Our target was valyl-tRNA synthetase from Pseudomonas, with this sequence: MRNVKITLIALALASGTTVAQGKALREGDRYMCSWGAGTAARAQELKLAGVSLYAARQKIQRYKFDKSWMRMMAMGITEQTYDSPSRLKPTAVRASFYEECVRYKLARK

The starting nanobody, numbered sequentially along its chain, was: QVQLVESGGGLVQAGGSLRLSCAASGSMFFFLEMGWYRQAPGKQREVVATSEFDDSPNYADSVKGRFTISRDNDKNTVDLQMNNLKPEDTADYYCRAVPFFFFARRGSYWGQGTQVTVSS

Folding the sequences together gives this model.
Amino acid sequence: MRNVKITLIALALASGTTVAQGKALREGDRYMCSWGAGTAARAQELKLAGVSLYAARQKIQRYKFDKSWMRMMAMGITEQTYDSPSRLKPTAVRASFYEECVRYKLARK
Amino acid sequence: QVQLVESGGGLVQAGGSLRLSCAASGSMFFFLEMGWYRQAPGKQREVVATSEFDDSPNYADSVKGRFTISRDNDKNTVDLQMNNLKPEDTADYYCRAVPFFFFARRGSYWGQGTQVTVSS
């Protein structure tokens, strides 16, 4: 029980305010959306800095991933970020990803 | 860029089983959703089963309890185990994959389909 509360506190500090309007996200969905948003922001940061897609993939795949799907998700997010012509600031990409992820998860539930 | 390749279709007697498999190749995308759709002759394409990135499944009412979707994130594959097949399950079966946050702009990826025929 304590571990779940500690995890939530850590996620809240990492991602700021969560979307808590209407239906509530499950903890796993919130974690995934927040983590994915952070990954998208990092990929955008590298893109804007002129880092090639190849180099960005190399940098991001060196992360320690708790689960195999996280590594694959990080690579997919990186490729999709580079495929976009958007030059939005990384903070805007983080917010956009999180909102889209939350909207999708709530619509499917 | 991304190609979806289905396999496992064929002819089977009613009450039998088949396992369909779909592999995504090309880019190292992780998809928000992968799933199976089907289209019988003269009918519109309909959803059969979907699996979210965390393996959460959803099923059409007509297949619940008979079909099982599973996803292998390491192989980037989605499988459909079809048991207790009925003649009304006869259709072309299509794999679909939905990418993250660009999915509305890019749409979905679709496979070419695999035929399943269930004889009475």

Every structure and outcome here was computed, and none was measured in an assay.

We began with F30Y, in the binder's CDR1, and predicted affinity was about the same. Neither phenylalanine nor tyrosine gave a dependable placement on the target, so there were no contacts to compare. The starting sequence remained the reference, the best design so far.

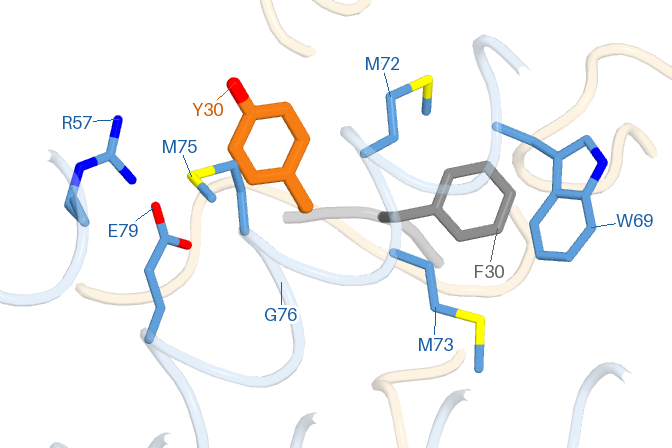
F30Y near target Met72 and Met73, with the old side chain gray, the new one orange and target residues blue. Only one of the repeated predictions is pictured each time, with dashes for its possible hydrogen bonds; the text follows the consensus of the predictions, so the two can differ.

F100L, in CDR3, was predicted to make the binder more potent. A credible complex now emerged, with the new leucine against the target's Gly76, Ile77 and Gln80. A smaller, branched hydrophobe may have fitted this helical surface more easily than a ring. This candidate became the reference.

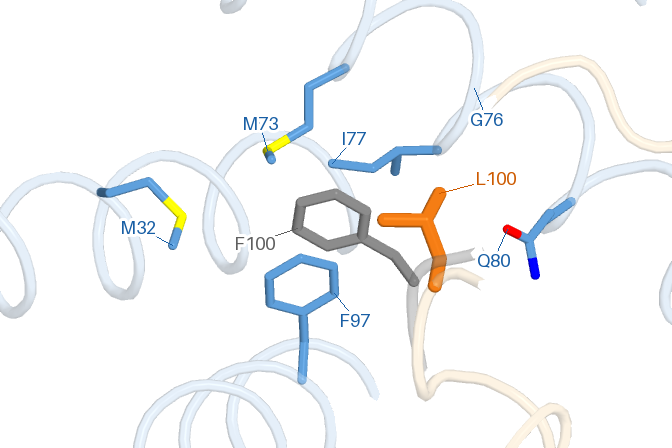
F100L with target Gly76, Ile77 and Gln80.

With F30S/V98L, modelled affinity fell. The binder's Phe30 had rested on target Met72 and Met73, and its Val98, in CDR3, on target Tyr104. Now the placement became uncertain. Serine removed a hydrophobic ring and leucine added bulk, and either could have been responsible.

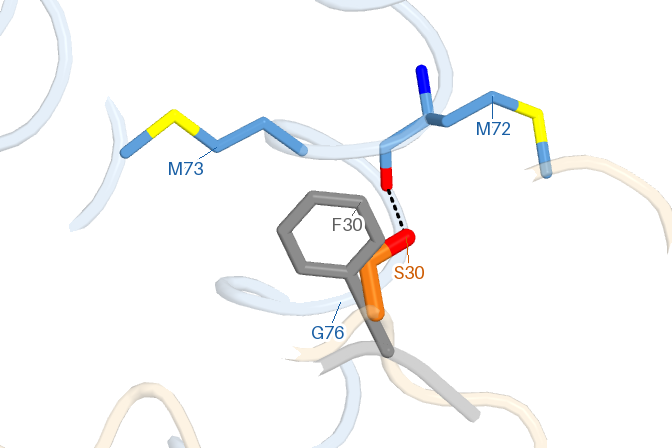
F30S with target Met72, Met73 and Gly76.

Next we modelled R106I, in CDR3, and it appeared to impair binding. The arginine had formed a salt bridge with target Glu100, which isoleucine cannot do, and the complex was no longer well defined. At this stage, that charge pair may have helped hold the loop.

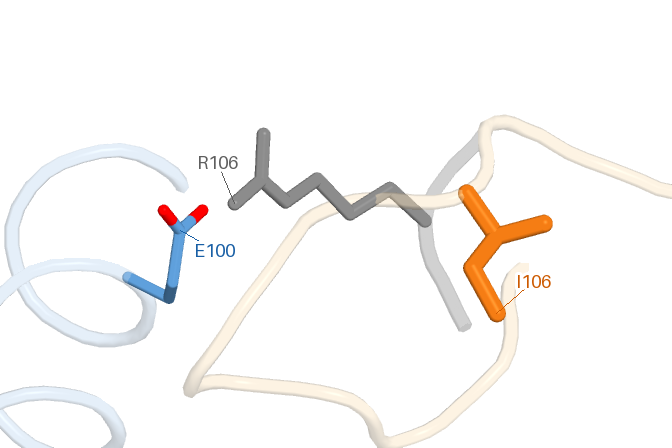
R106I overlaid on the earlier pose, beside target Glu100.

According to the model, F101R in CDR3 likely had little effect on binding. The phenylalanine had touched target Glu100, Cys101 and Tyr104, whereas arginine kept only Glu100 and added a backbone hydrogen bond to it. The binder shifted, moving its Phe30 from target Met72 toward Ile77 and Phe97. Gains and losses seemingly balanced, and we kept the reference.

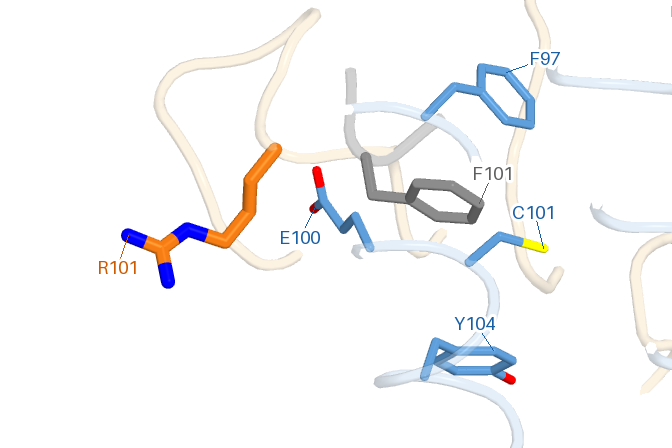
F101R with target Glu100, Cys101 and Tyr104.

For R105A, also in CDR3, predicted affinity worsened. The arginine had lain against target Gln80 and formed a salt bridge with Asp83. Alanine has neither the reach nor the charge for that, which may explain why the model could no longer settle on a placement.

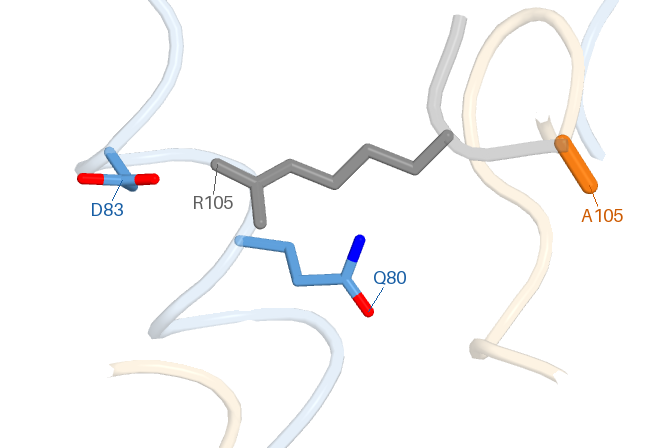
R105A overlaid on the earlier pose, beside target Gln80 and Asp83.

F29K/F30M, in CDR1, was expected to leave the binder less potent. Its Phe29 had no consistent partner, while its Phe30 covered target Met72 and Met73, and with both replaced the docking became unreliable. Losing the ring at 30 was a plausible cause, but the lysine was never tested alone.

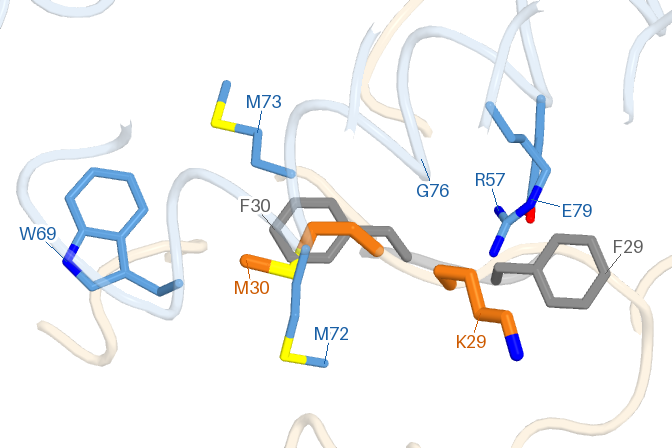
F29K/F30M near target Met72 and Met73.

Through F102V, in CDR3, computed affinity rose. The phenylalanine had contacted target Ala40, Val93 and Phe97. Valine sat against target Ile77 and Gln80 instead, and the binder's neighboring Phe103 picked up target Gln44. The smaller hydrophobe probably let the loop seat differently. We carried it forward alongside F100L.

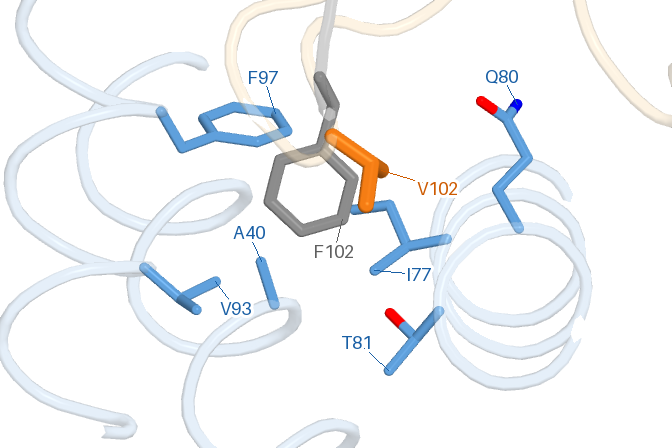
F102V with target Ala40, Ile77, Gln80, Val93 and Phe97.

We then modelled F103S, one residue along, and it appeared to weaken binding. The ring had spanned target Gln44, Thr81, Ser84, Ser86 and Val93, while serine made no lasting contact. Although much of that patch is polar, it seemed to need a broad side chain to cover it.

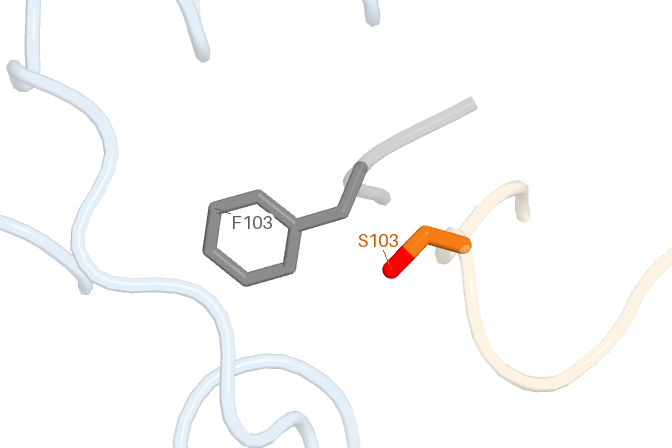
F103S, with the old binder overlaid on the new pose.

The model suggested that F53L/R106I enhanced binding. In CDR2, Phe53 had touched target Met32, Trp69 and Met73, and leucine kept only Trp69. At binder position 106, arginine had paired with target Glu100 but also sat near the like-charged Arg103. Isoleucine lay against target Glu100 and Tyr104, with backbone hydrogen bonds to Glu100 and Arg103. The binder's Leu100 and Val102 also gained backbone hydrogen bonds to target Gln80.

Recall that R106I alone had lowered predicted affinity. The difference could have come from F53L, from the intervening F102V, or from both, so neither new substitution could take sole credit. The pair joined the reference.

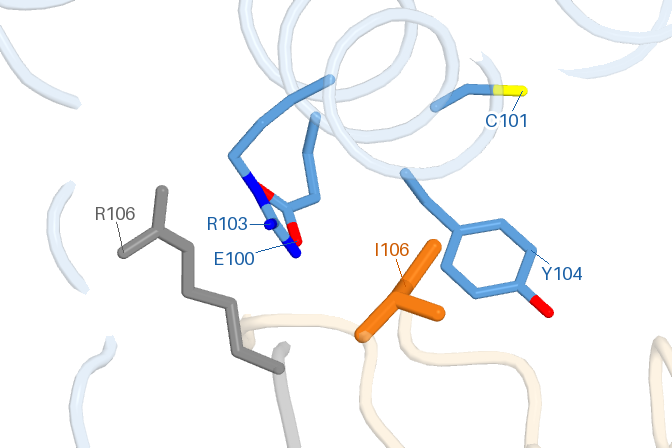
R106I with target Glu100, Arg103 and Tyr104.

For D54P, in CDR2, predicted affinity was maintained. Proline kept the aspartate's contact with target Trp69 and added Gly28. The binder's Glu33 gained a salt bridge to target Arg108, while its Leu32 lost target Tyr104. The negative charge at 54 looked dispensable, but the reference stayed as it was.

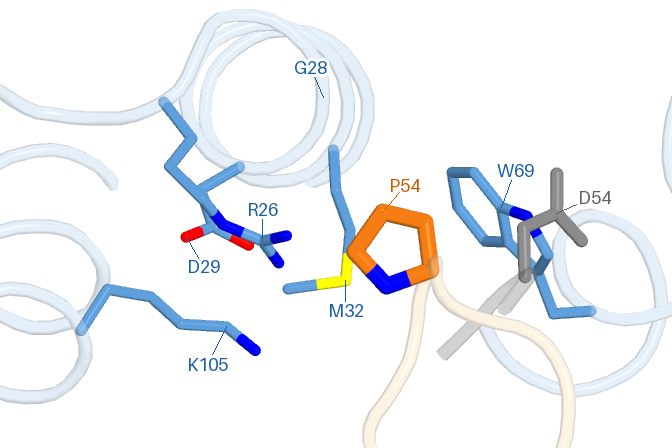
D54P near target Gly28 and Trp69, with the old binder overlaid on the new pose.

R105L was predicted to make the binder less potent. By now the arginine lay against target Glu100 and Arg103, so removing a like charge might have seemed helpful. But leucine kept only Glu100, the binder shifted, and its Ile106 lost the backbone hydrogen bond to target Arg103. As with alanine, a shorter, uncharged side chain seemed unable to hold the loop as well.

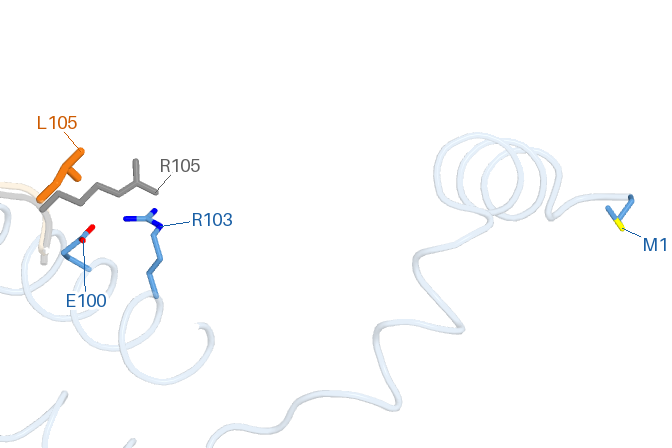
R105L with target Glu100 and Arg103.

With F103L, modelled affinity fell sharply. The phenylalanine had covered target Thr81, Ser84, Ser86 and Val93, and with leucine no trustworthy complex remained. Taken with the serine result, this suggested that the site needed the ring's size and flat shape, beyond simple hydrophobicity.

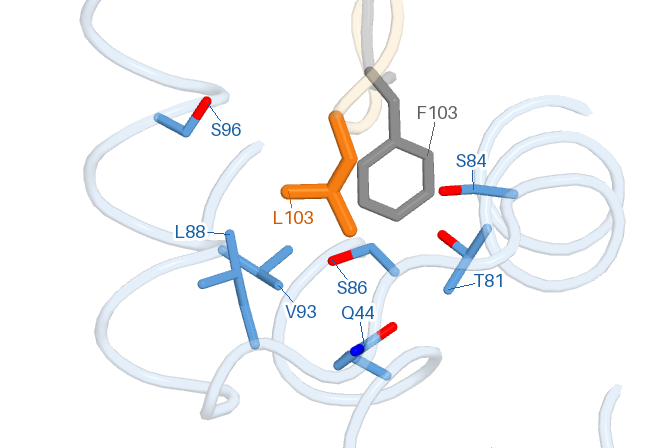
F103L with target Thr81, Ser84, Ser86 and Val93.

In the model, D54Y appeared to leave binding unaffected. Aspartate had touched only target Trp69. Tyrosine also reached target Gly28, Asp29 and Met32, and formed hydrogen bonds with Asp29 and Lys105. Why these additions brought no benefit was unclear, and we did not keep the substitution.

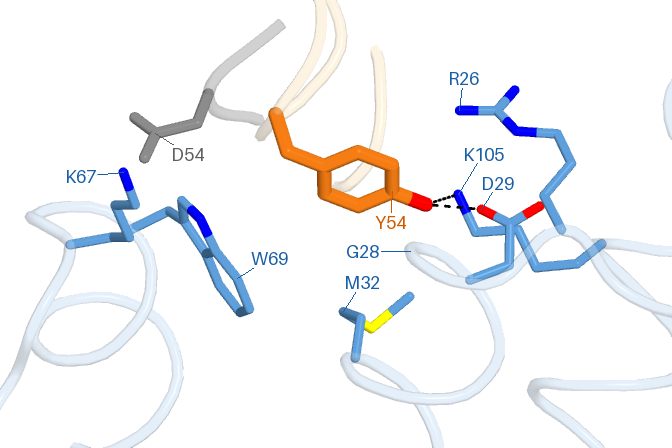
D54Y with target Gly28, Asp29, Met32, Trp69 and Lys105.

By the model's account, I106L likely diminished binding. Leucine preserved the contacts with target Glu100 and Tyr104 and the backbone hydrogen bonds to Glu100 and Arg103. Farther away, the binder's Phe30 traded target Met73 for Gly76. The local contacts did not explain the loss, though side-chain branching may have mattered.

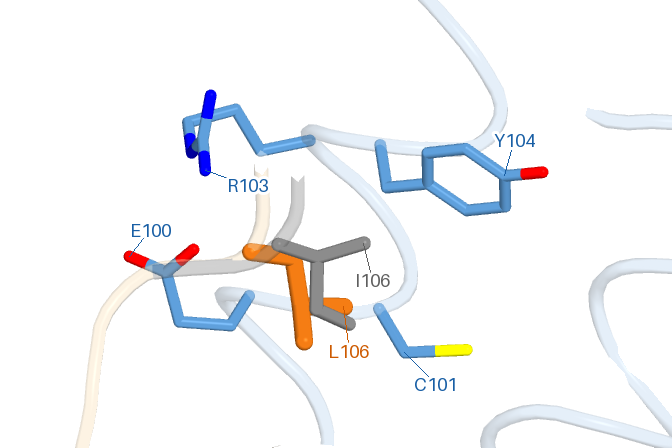
I106L with target Glu100, Arg103 and Tyr104.

For I106V, predicted affinity worsened. Valine still touched target Glu100 and Tyr104, but the backbone hydrogen bond to Arg103 disappeared, and the binder's Leu100 lost target Met73 and Ile77. Valine branches like isoleucine but is a carbon shorter, so length seemed to count too.

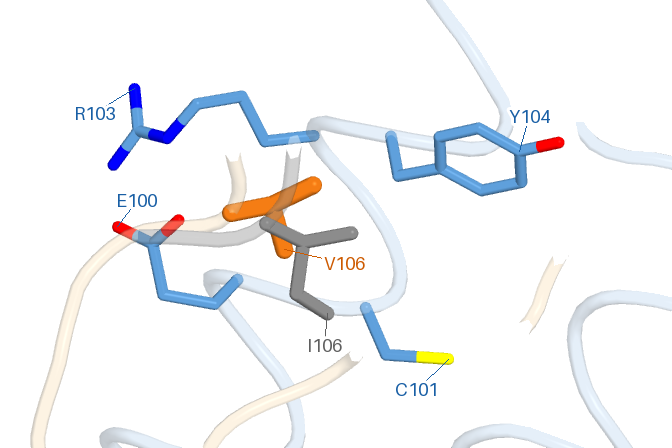
I106V with target Glu100, Arg103 and Tyr104.

V102N was expected to render the binder far less potent. The valine had nestled among target Ile77, Gln80 and Phe97, with a backbone hydrogen bond to Gln80. With asparagine, the model found no convincing placement. A polar amide was probably costly to bury in this largely hydrophobic spot.

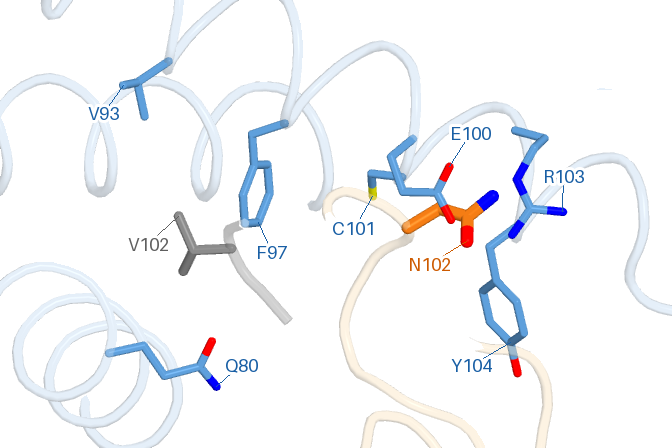
V102N overlaid on the earlier pose, near target Gln80 and Phe97.

Through I106T/S108D, both in CDR3, computed affinity dropped. Threonine added a hydrogen bond to target Glu100, but lost the contact with Tyr104 and the backbone bond to Arg103. Binder position 108 had no regular partner before or after. That pointed toward the threonine, although the added charge could not be excluded.

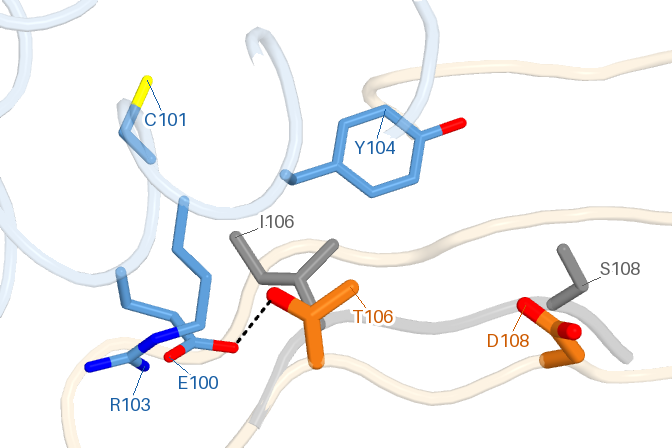
I106T/S108D near target Glu100, Arg103 and Tyr104.

We modelled F30Y again, now in the current reference, and it appeared to impair binding severely. Tyrosine still rested on target Met72 and Met73. However, the binder's Arg105 and Ile106 lost their hold on target Arg103, and its Glu52 came near the like-charged target Asp29. The hydroxyl may have nudged the whole binder. Its earlier neutrality probably said little, since that design had no reliable placement to lose.

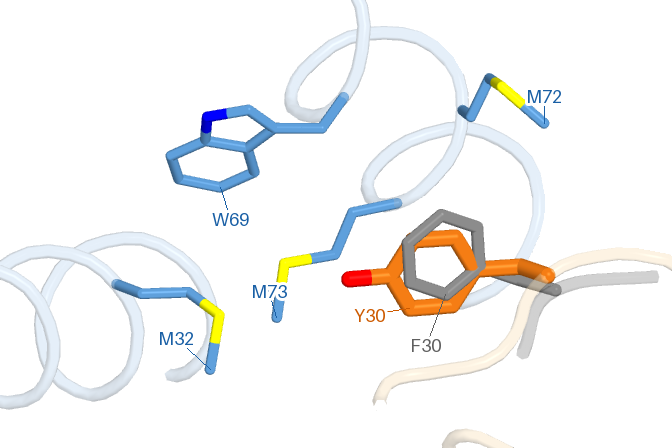
F30Y with target Met32, Trp69, Met72 and Met73.

The best design overall therefore carried F53L/F100L/F102V/R106I: QVQLVESGGGLVQAGGSLRLSCAASGSMFFFLEMGWYRQAPGKQREVVATSELDDSPNYADSVKGRFTISRDNDKNTVDLQMNNLKPEDTADYYCRAVPLFVFARIGSYWGQGTQVTVSS

It was predicted to bind far better than the start, though confidence in its interface was only moderate.

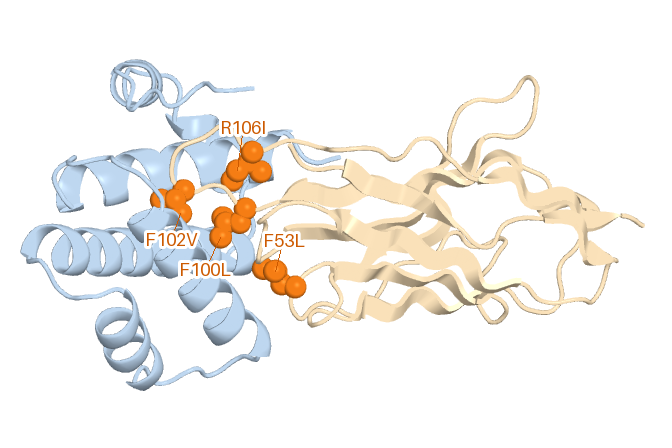
The final complex, with the target pale blue, the binder pale orange and the substituted side chains as orange spheres.

So what did this target want? The predictions favored a mostly hydrophobic CDR3 laid against its helices. Compact aliphatic side chains suited binder positions 100 and 102, where leucine and valine met target Ile77 and Phe97 and the backbone bonded to Gln80. Binder position 103 wanted phenylalanine over target Thr81, Ser84, Ser86 and Val93. Position 105 wanted arginine, despite the nearby target Arg103. In the later designs, position 106 did best with isoleucine against target Glu100 and Tyr104, with its backbone bonded to Glu100 and Arg103.

Outside that loop, the predictions favored the binder's Phe30 on target Met72 and Met73. Its Leu53 on target Trp69 and its Glu52 salt bridge to target Arg108 also contributed contacts, though neither was tested alone. Binder position 54 was tolerant, as was 101 when it was tried.

The things to avoid, by these predictions, were a polar residue at binder position 102, loss of the ring at 103, a shorter uncharged residue at 105, even close relatives of isoleucine at 106, and tyrosine at 30 once the binder was seated.